Designing a minibinder against tRNA(His) guanylyltransferase

The target is tRNA(His) guanylyltransferase from Opisthokonta, the enzyme that adds a guanine nucleotide to the 5′ end of histidine tRNA. The site consists of a strand with an available backbone edge and the helices around it. A 94-residue minibinder pairs its fourth strand with that edge and lays its second helix alongside.

Target sequence, possibly one domain of the protein: MANSKYEYVRNFEKHDKLLPNTWIVIRLDGNGFHKFSNKHNFEKPNDIRALNLMNDAATSVFLKFPDIILAYGNSDEYSFVFRKTTQLYDRRESKLITSIVSFFTSNYVFLWPNYFFDTVLRYPPSFDARIILYPSTQNLRDYLSWRQVDCHINNLYNTTFWALVQKGKLSTTDAEKMLIVSF

Starting binder: MEILEVSELVETKLGEFKLRVLYSGKYDKKDILKVSEKYKEKLEKVKDEEDDDDYIDYLIDSAFEAGESDDDDLPAVVMQYGNQQVIARVLVEK

The predicted pose of the binder on its target:
């Protein structure tokens, strides 16, 4: 039953079209993944099953959306960069964010048994997503450099931290104190 | 864990896409790839750099060029290195 007197309610929808000629970046982060990883007994400092699962889910997103020209990820984080000229979903923020995060998260859950074949999901994981617009290629390049530096620093810290706990037999508190003095 | 491998997504003569490993000194001879010829010279120059971030920087810069293109069917190069992965679309010369 179509009745056009109700169509006015569409006017309450937010207009969320993103500025043209900007680089669109969507960054996904795992929600509460230190608790999620502990509940599922992820290996420390790094679990290769978890890394390969993240990478497989991201590859699935990359292949589904040809307008994505770059994906960069580490740990429980992924950044997807769209071609500057993209018109995907008419550049609507809500459509872009929800489509990317839902497809990534559904693939993460769908692919889980391929990497954790002897561990059942105890509860559904989730990811949040944010969108960032960069007006210049230099801004975008600096964003990716920032993520690369962050990855290197965190990997060094975490590898050293868990070596102190696992092989050095320090408590997590004492390992933190030692690394604060050393770093 | 550290994975030190550079690979690119290439089209075979049979129209299949496969990953070709460019770093490690190993090459799968069954991967005969027109797109890889374009990048071979550039990757050899970057391979001589001591910093693995130079390989990632090369892929990122190549993706920016692809990002200015309207071509929807661009091949991709995948690099997995340590805890990080980069997937980048690249322009192909014919």
């Amino acid at each position: 039953m179509a009745n056009s007197k109700y169509e006015y309610v569409r006017n309450f929808e937010k207009h969320d079209k993103l500025l043209p000629n900007t680089w669109i970046v969507i960054r996904l982060d795992g929600n509460g993944f230190h608790k999620f990883s502990n509940k599922h007994n992820f290996e420390k400092p790094n679990d290769i099953r978890a890394l390969n699962l993240m990478n497989d889910a991201a590859t699935s997103v990359f292949l589904k959306f040809p307008d994505i020209i770059l994906a960069y990820g580490n740990s429980d984080e992924y950044s997807f960069v769209f071609r500057k000229t993209t018109q995907l979903y008419d550049r609507r923020e809500s459509k872009l964010i929800t489509s990317i995060v839902s497809f990534f998260t559904s693939n993460y859950v769908f692919l889980w048994p391929n990497y954790f074949f002897d561990t059942v999901l105890r509860y559904p994981p989730s990811f949040d997503a944010r969108i960032i617009l960069y007006p210049s290629t230099q801004n975008l390049r600096d964003y990716l450099s920032w993520r690369q530096v962050d990855c290197h620093i965190n990997n060094l810290y975490n590898t050293t931290f868990w070596a102190l706990v696992q092989k050095g037999k320090l408590s997590t508190t004492d390992a933190e104190k030692m690394l604060i003095v050393s770093f | 864990m550290e994975i030190l491998e550079v690979s690119e997504l290439v089209e075979t003569k049979l129209g299949e896409f496969k990953l070709r490993v460019l770093y490690s000194g190993k090459y799968d001879k069954k991967d005969i790839l027109k797109v890889s010829e374009k990048y071979k010279e550039k990757l050899e120059k970057v391979k001589d750099e001591e910093d693995d971030d130079d390989y990632i920087d090369y892929l990122i810069d190549s993706a920016f060029e692809a990002g200015e293109s309207d071509d929807d069917d661009l091949p991709a190069v995948v690099m997995q290195y340590g805890n990080q992965q980069v997937i980048a679309r690249v322009l192909v010369e014919k």

All structures and effects on binding described here are computed predictions, not measurements. Each mutant is built on the best design so far, called the working design, and is compared with it. Substitutions always refer to the binder.

The first mutant, E68H, replaces a second-helix glutamate that only grazes target Trp23 and Thr137. Predicted binding is essentially unchanged. The histidine rests against Trp23, and binder Asp72 gains a salt bridge to target Arg83, so added contacts need not improve a design. Glu68 stays.

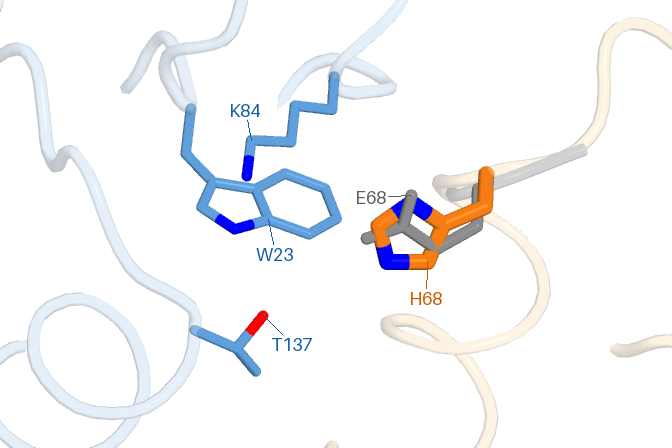
E68H beside target Trp23, Lys84 and Thr137, with the old side chain gray, the new one orange and target residues blue. Only one of the repeated predictions is pictured each time, with dashes for its possible hydrogen bonds; the text counts only contacts that most of the models share.

Next come N83D, Q85I and I87V together. Binder Asn83, in a loop, hydrogen-bonds to target Asn46 and Asn155. On the pairing strand, Gln85 bonds to target Asn55 and Tyr78, and Ile87 sits against target Thr59, Phe62 and Ala71. The result is a large predicted loss, and the binder cannot be placed reliably. Removing the glutamine's polar side chain may contribute, though the substitutions cannot be separated.

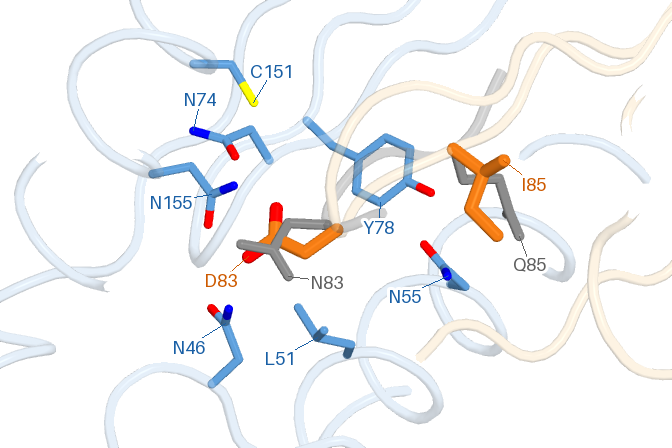
Q85I and N83D, with target Asn46, Asn55, Tyr78 and Asn155.

S69D with A88I alters a loop serine whose backbone bonds to target Arg83 and a strand alanine at the fringe of target Phe62, Ile69 and Leu70. This mutant ranks far worse and has no dependable binding geometry. A branched isoleucine may need more room than the paired strands allow.

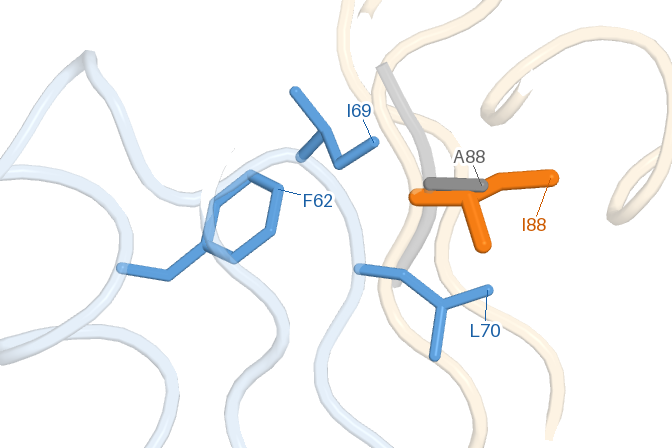
A88I near target Phe62, Ile69 and Leu70.

I60D and F64V change the hydrophobic face of the second helix. Both original residues touch target Arg141 and Leu144, with Ile60 also reaching target Leu70, and Phe64 reaching target Thr137 and Leu140. The pair is predicted to boost binding greatly and enters the working design. Asp60 only brushes Arg141, while Val64 meets target Trp23. Elsewhere, binder Asp72 reaches target Pro66, and binder Asn83 forms a backbone bond with target Ser75. Since hydrophobic contact is lost, the benefit may come from how the whole binder settles.

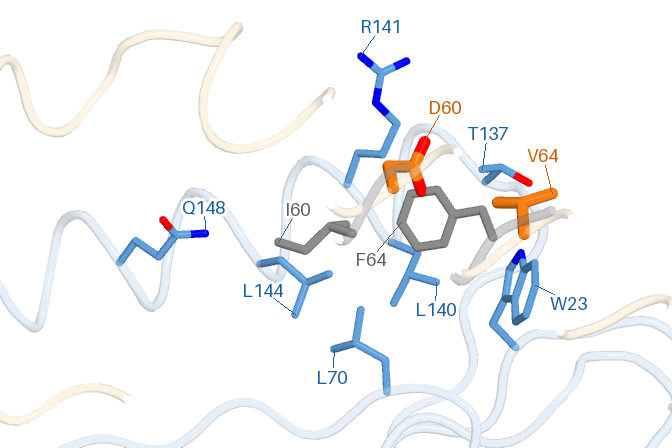
F64V and I60D, with target Trp23, Leu70, Arg141 and Leu144.

Q84N and R89W act at opposite ends of the pairing strand. Gln84 bonds to target Tyr72 and touches target Cys151, while Arg89 bonds to the target backbone at Phe62, Pro66 and Ile68. These substitutions are expected to reduce affinity sharply. The binder shifts, Asn84 has no lasting contact, and Trp89 lies against target Phe62 and Leu63 without the former backbone pairing to target Ile69. Both ends of the strand probably lose anchorage.

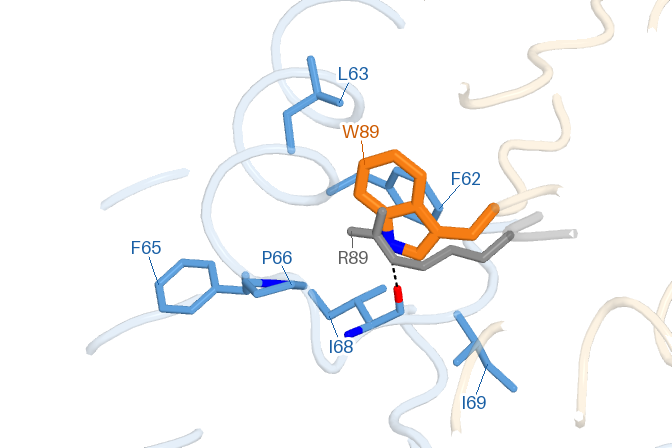
R89W among target Phe62, Leu63, Pro66 and Ile69.

L59Q and V86F replace a helix leucine that skims target Leu70 and a strand valine that rests on target Tyr72. A large predicted loss follows, with no trustworthy placement. Phenylalanine may crowd the tyrosine, and glutamine may disturb the packing of the binder's helix.

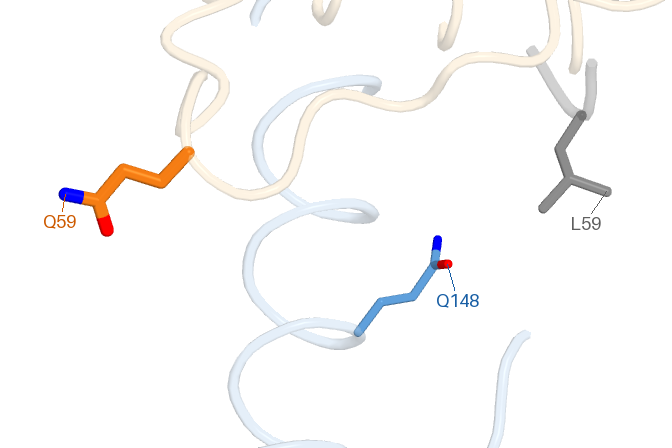
L59Q overlaid on the earlier design's pose, with target Gln148.

Another mutant combines D60I, Q84L and I87M. Asp60 lies at the edge of target Arg141, Gln84 bonds to target Tyr72, and Ile87 occupies the patch around target Phe62. The combination ranks far worse. Ile60 touches target Leu144 and Met87 extends to target Ala58 and Tyr78, but Leu84 cannot keep the hydrogen bond, and binder Asp57 loses its salt bridge to Arg141. The extra nonpolar contact apparently fails to compensate.

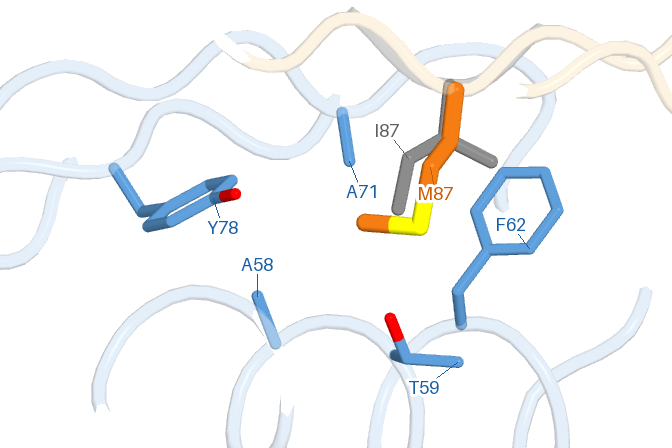
I87M with target Ala58, Thr59, Phe62, Ala71 and Tyr78.

L59N with Q84L again changes the leucine near target Leu70 and the glutamine bonded to target Tyr72. It is predicted to diminish binding severely, leaving the binder's position uncertain. Every replacement of Gln84 has accompanied a large loss, which suggests that its length and amide matter, although none is made alone.

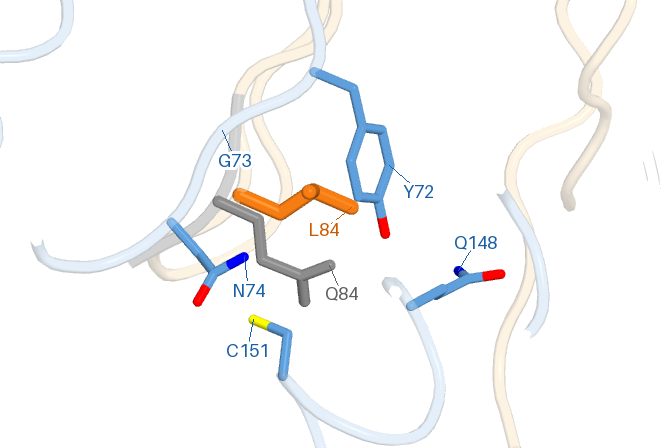
Q84L near target Tyr72, Gln148 and Cys151.

Consider E50D, N83K and I87Y. Glu50, on the second helix, has no stable target partner. Asn83 bonds to target Ser75 and Asn155, and Ile87 contacts target Thr59, Phe62 and Ala71. Expected affinity falls steeply. Tyr87 adds a hydrogen bond to Thr59, but the binder moves, Lys83 lacks the asparagine's bonds, and binder Gln85 lets go of target Tyr78. The larger side chains plausibly push this polar network out of alignment.

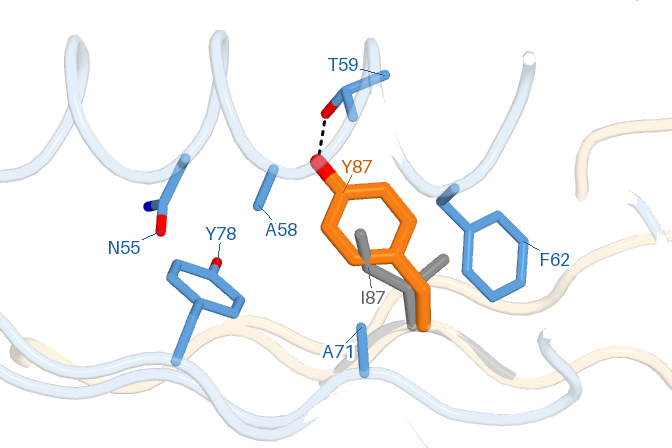
I87Y with target Thr59, Phe62, Ala71 and Tyr78.

D60I alone exchanges the aspartate that brushes target Arg141 for the original isoleucine. It gives a large predicted loss. Ile60 regains target Leu70, Arg141 and Leu144, yet the binder shifts, separating its Asp72 from target Pro66 and breaking its backbone bond to target Ser75. With valine at 64, aspartate is thus preferred, perhaps because it lets these loops settle.

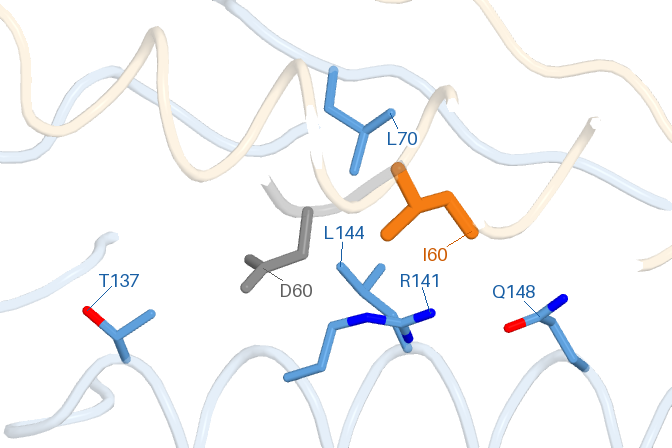
D60I facing target Leu70, Arg141 and Leu144.

D60I now appears with V64F and R89A. Beforehand, Asp60 is near target Arg141, Val64 touches target Trp23, and Arg89 bonds to the target backbone around Pro66. This mutant ranks better and becomes the working design. Ile60 meets target Arg141 and Leu144, Phe64 spans target Trp23, Thr137, Leu140 and Arg141, and Ala89 keeps the backbone pairing with target Ile69. The sequence differs from the start only by R89A, so alanine is preferred in that setting, possibly because it lets strand and helix seat together. The value of Ile60 evidently depends on the residues that accompany it.

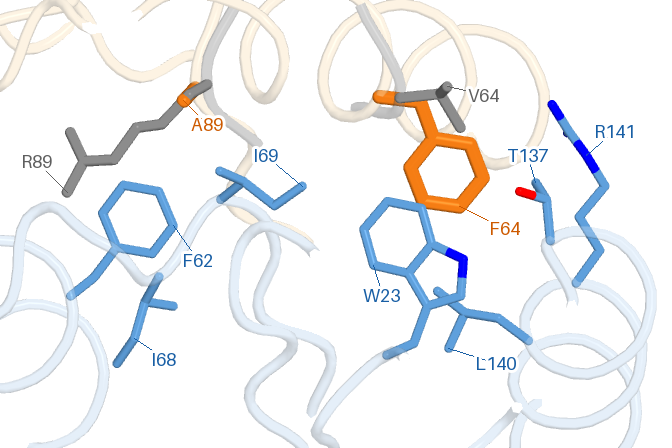
R89A and V64F, with target Trp23, Phe62, Ile69, Leu140 and Arg141.

D53S, A63R and A89R involve a helix aspartate just reaching target Gln148, a helix alanine against target Ile69 and Leu70, and the strand alanine paired with Ile69. The predicted loss is large, and no reliable complex emerges. Arginine at 89 is tolerated in earlier designs, so the likelier cause is a long, charged side chain at 63 facing nonpolar residues.

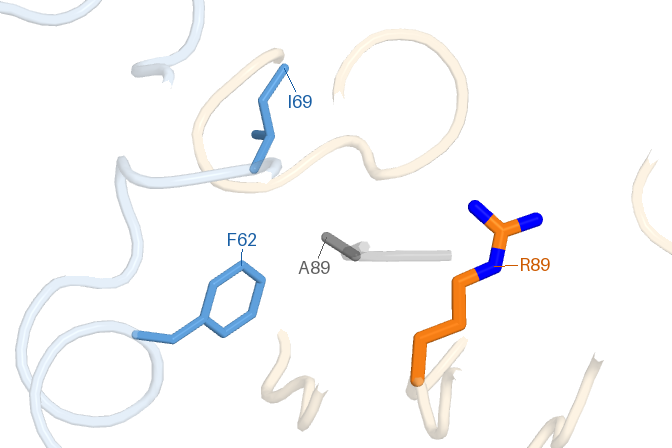
A89R overlaid on the earlier design's pose, with target Phe62 and Ile69.

V86Y changes only the strand valine lying against target Tyr72. It is expected to reduce affinity drastically, and the binder's placement becomes unclear. Together with the earlier phenylalanine mutant, this suggests there is too little room here for an aromatic ring.

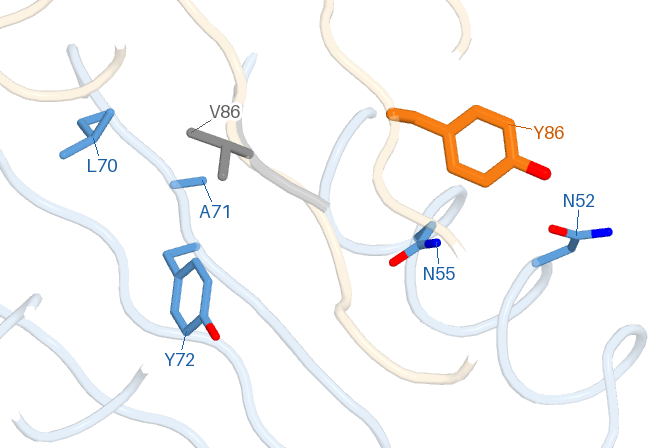
V86Y overlaid on the earlier design's pose, with target Leu70, Ala71 and Tyr72.

D52L replaces a second-helix aspartate that makes no persistent contact with the target. It brings a predicted gain and is carried forward. The leucine has no steady partner either, but binder Ile60 now touches target Leu70, and binder Asp71 and Asn83 gain hydrogen bonds to target Arg83 and Ser75, respectively. Direct contact does not explain the result. Leucine favors helices more than aspartate does and may steady this one.

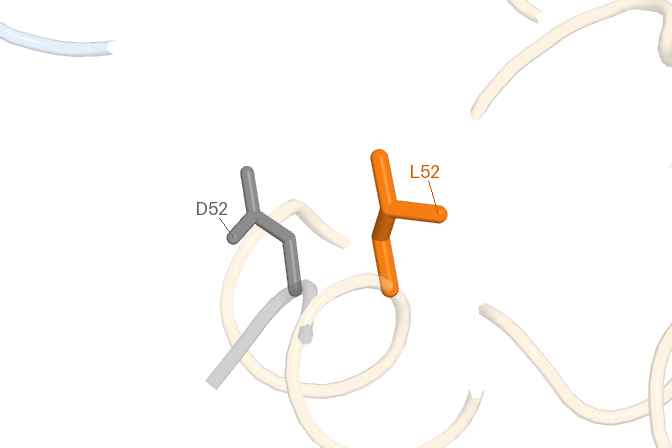
D52L, with no target residue close enough to be drawn.

I60V shortens the helix residue touching target Leu70 and Leu144. The mutant ranks about level, so Ile60 remains. Valine keeps both contacts, which suggests that the extra carbon contributes little here.

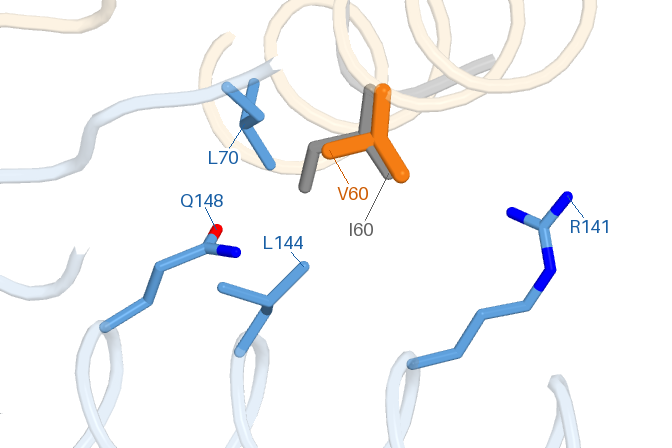
I60V beside target Leu70, Arg141, Leu144 and Gln148.

S69D, I87L and A89R revisit the serine bonded to target Arg83, the isoleucine on target Thr59, Phe62 and Ala71, and the alanine paired with target Ile69. Expected affinity hardly moves, and the working design is retained. Asp69 keeps the backbone bond, Leu87 covers the same patch, and Arg89 bonds to the target backbone again. Binder Asp71, however, loses its bond to Arg83, and binder Asp72 approaches the like charge of target Asp67. These effects may cancel.

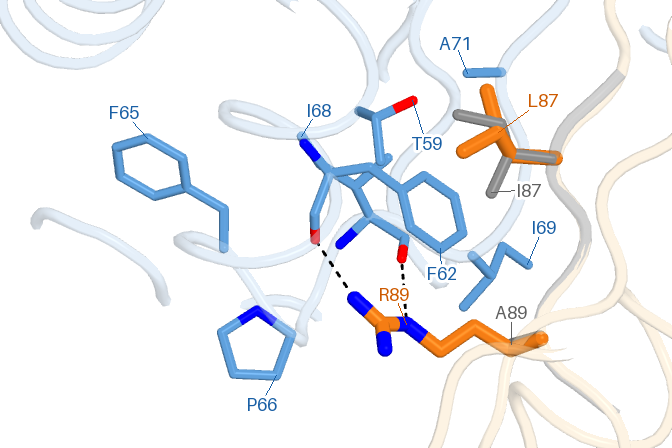
I87L and A89R, with target Thr59, Phe62, Ile69 and Ala71.

D72Q neutralizes a loop residue resting on target Pro66. No appreciable change in binding is predicted, and the substitution is not kept. Gln72 preserves that contact and hydrogen-bonds to target Asp67, a bond that may offer little advantage over bonding to water.

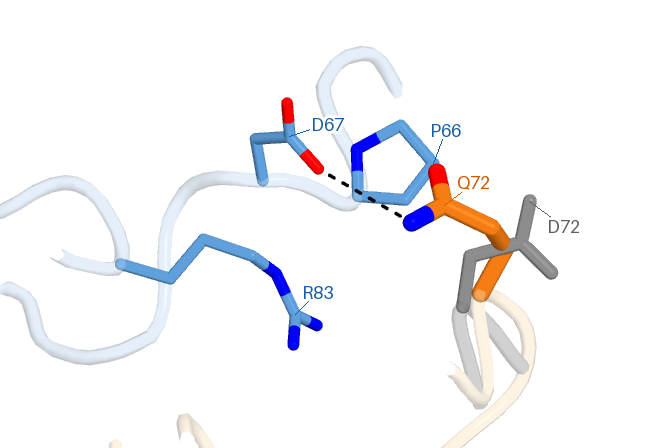
D72Q with target Pro66, Asp67 and Arg83.

The best design overall carries D52L and R89A and ranks far better than the start, with a confidently predicted interface.

Final binder: MEILEVSELVETKLGEFKLRVLYSGKYDKKDILKVSEKYKEKLEKVKDEEDLDDYIDYLIDSAFEAGESDDDDLPAVVMQYGNQQVIAAVLVEK

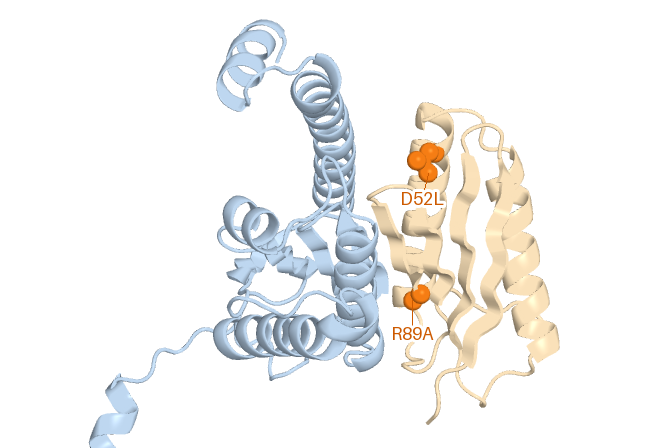
The final complex, with the target pale blue, the binder pale orange and side chains that differ from the start as orange spheres.

The predictions favor a binder strand whose backbone pairs with target Ile69, Ala71 and Gly73. At one end, the amides of binder Asn83, Gln84 and Gln85 bond to target Asn155, Tyr72 and Tyr78. They appear worth keeping, though the evidence comes from combined substitutions. Further along, the strand suits a compact valine at 86 and a branched aliphatic residue at 87, against target Phe62. Alanine suffices at 89, where its advantage over arginine depends on context.

On the binder helix, the favored arrangement has a small Ala63, isoleucine or valine at 60 against target Leu70 and Leu144, Phe64 beside target Trp23, and Leu52 away from the interface. Positions 60, 64 and 89 are best chosen together. The predictions argue against aromatic rings at 86 and, less directly, against bulky residues at 63 or 88, tyrosine at 87 and polar replacements for binder Leu59.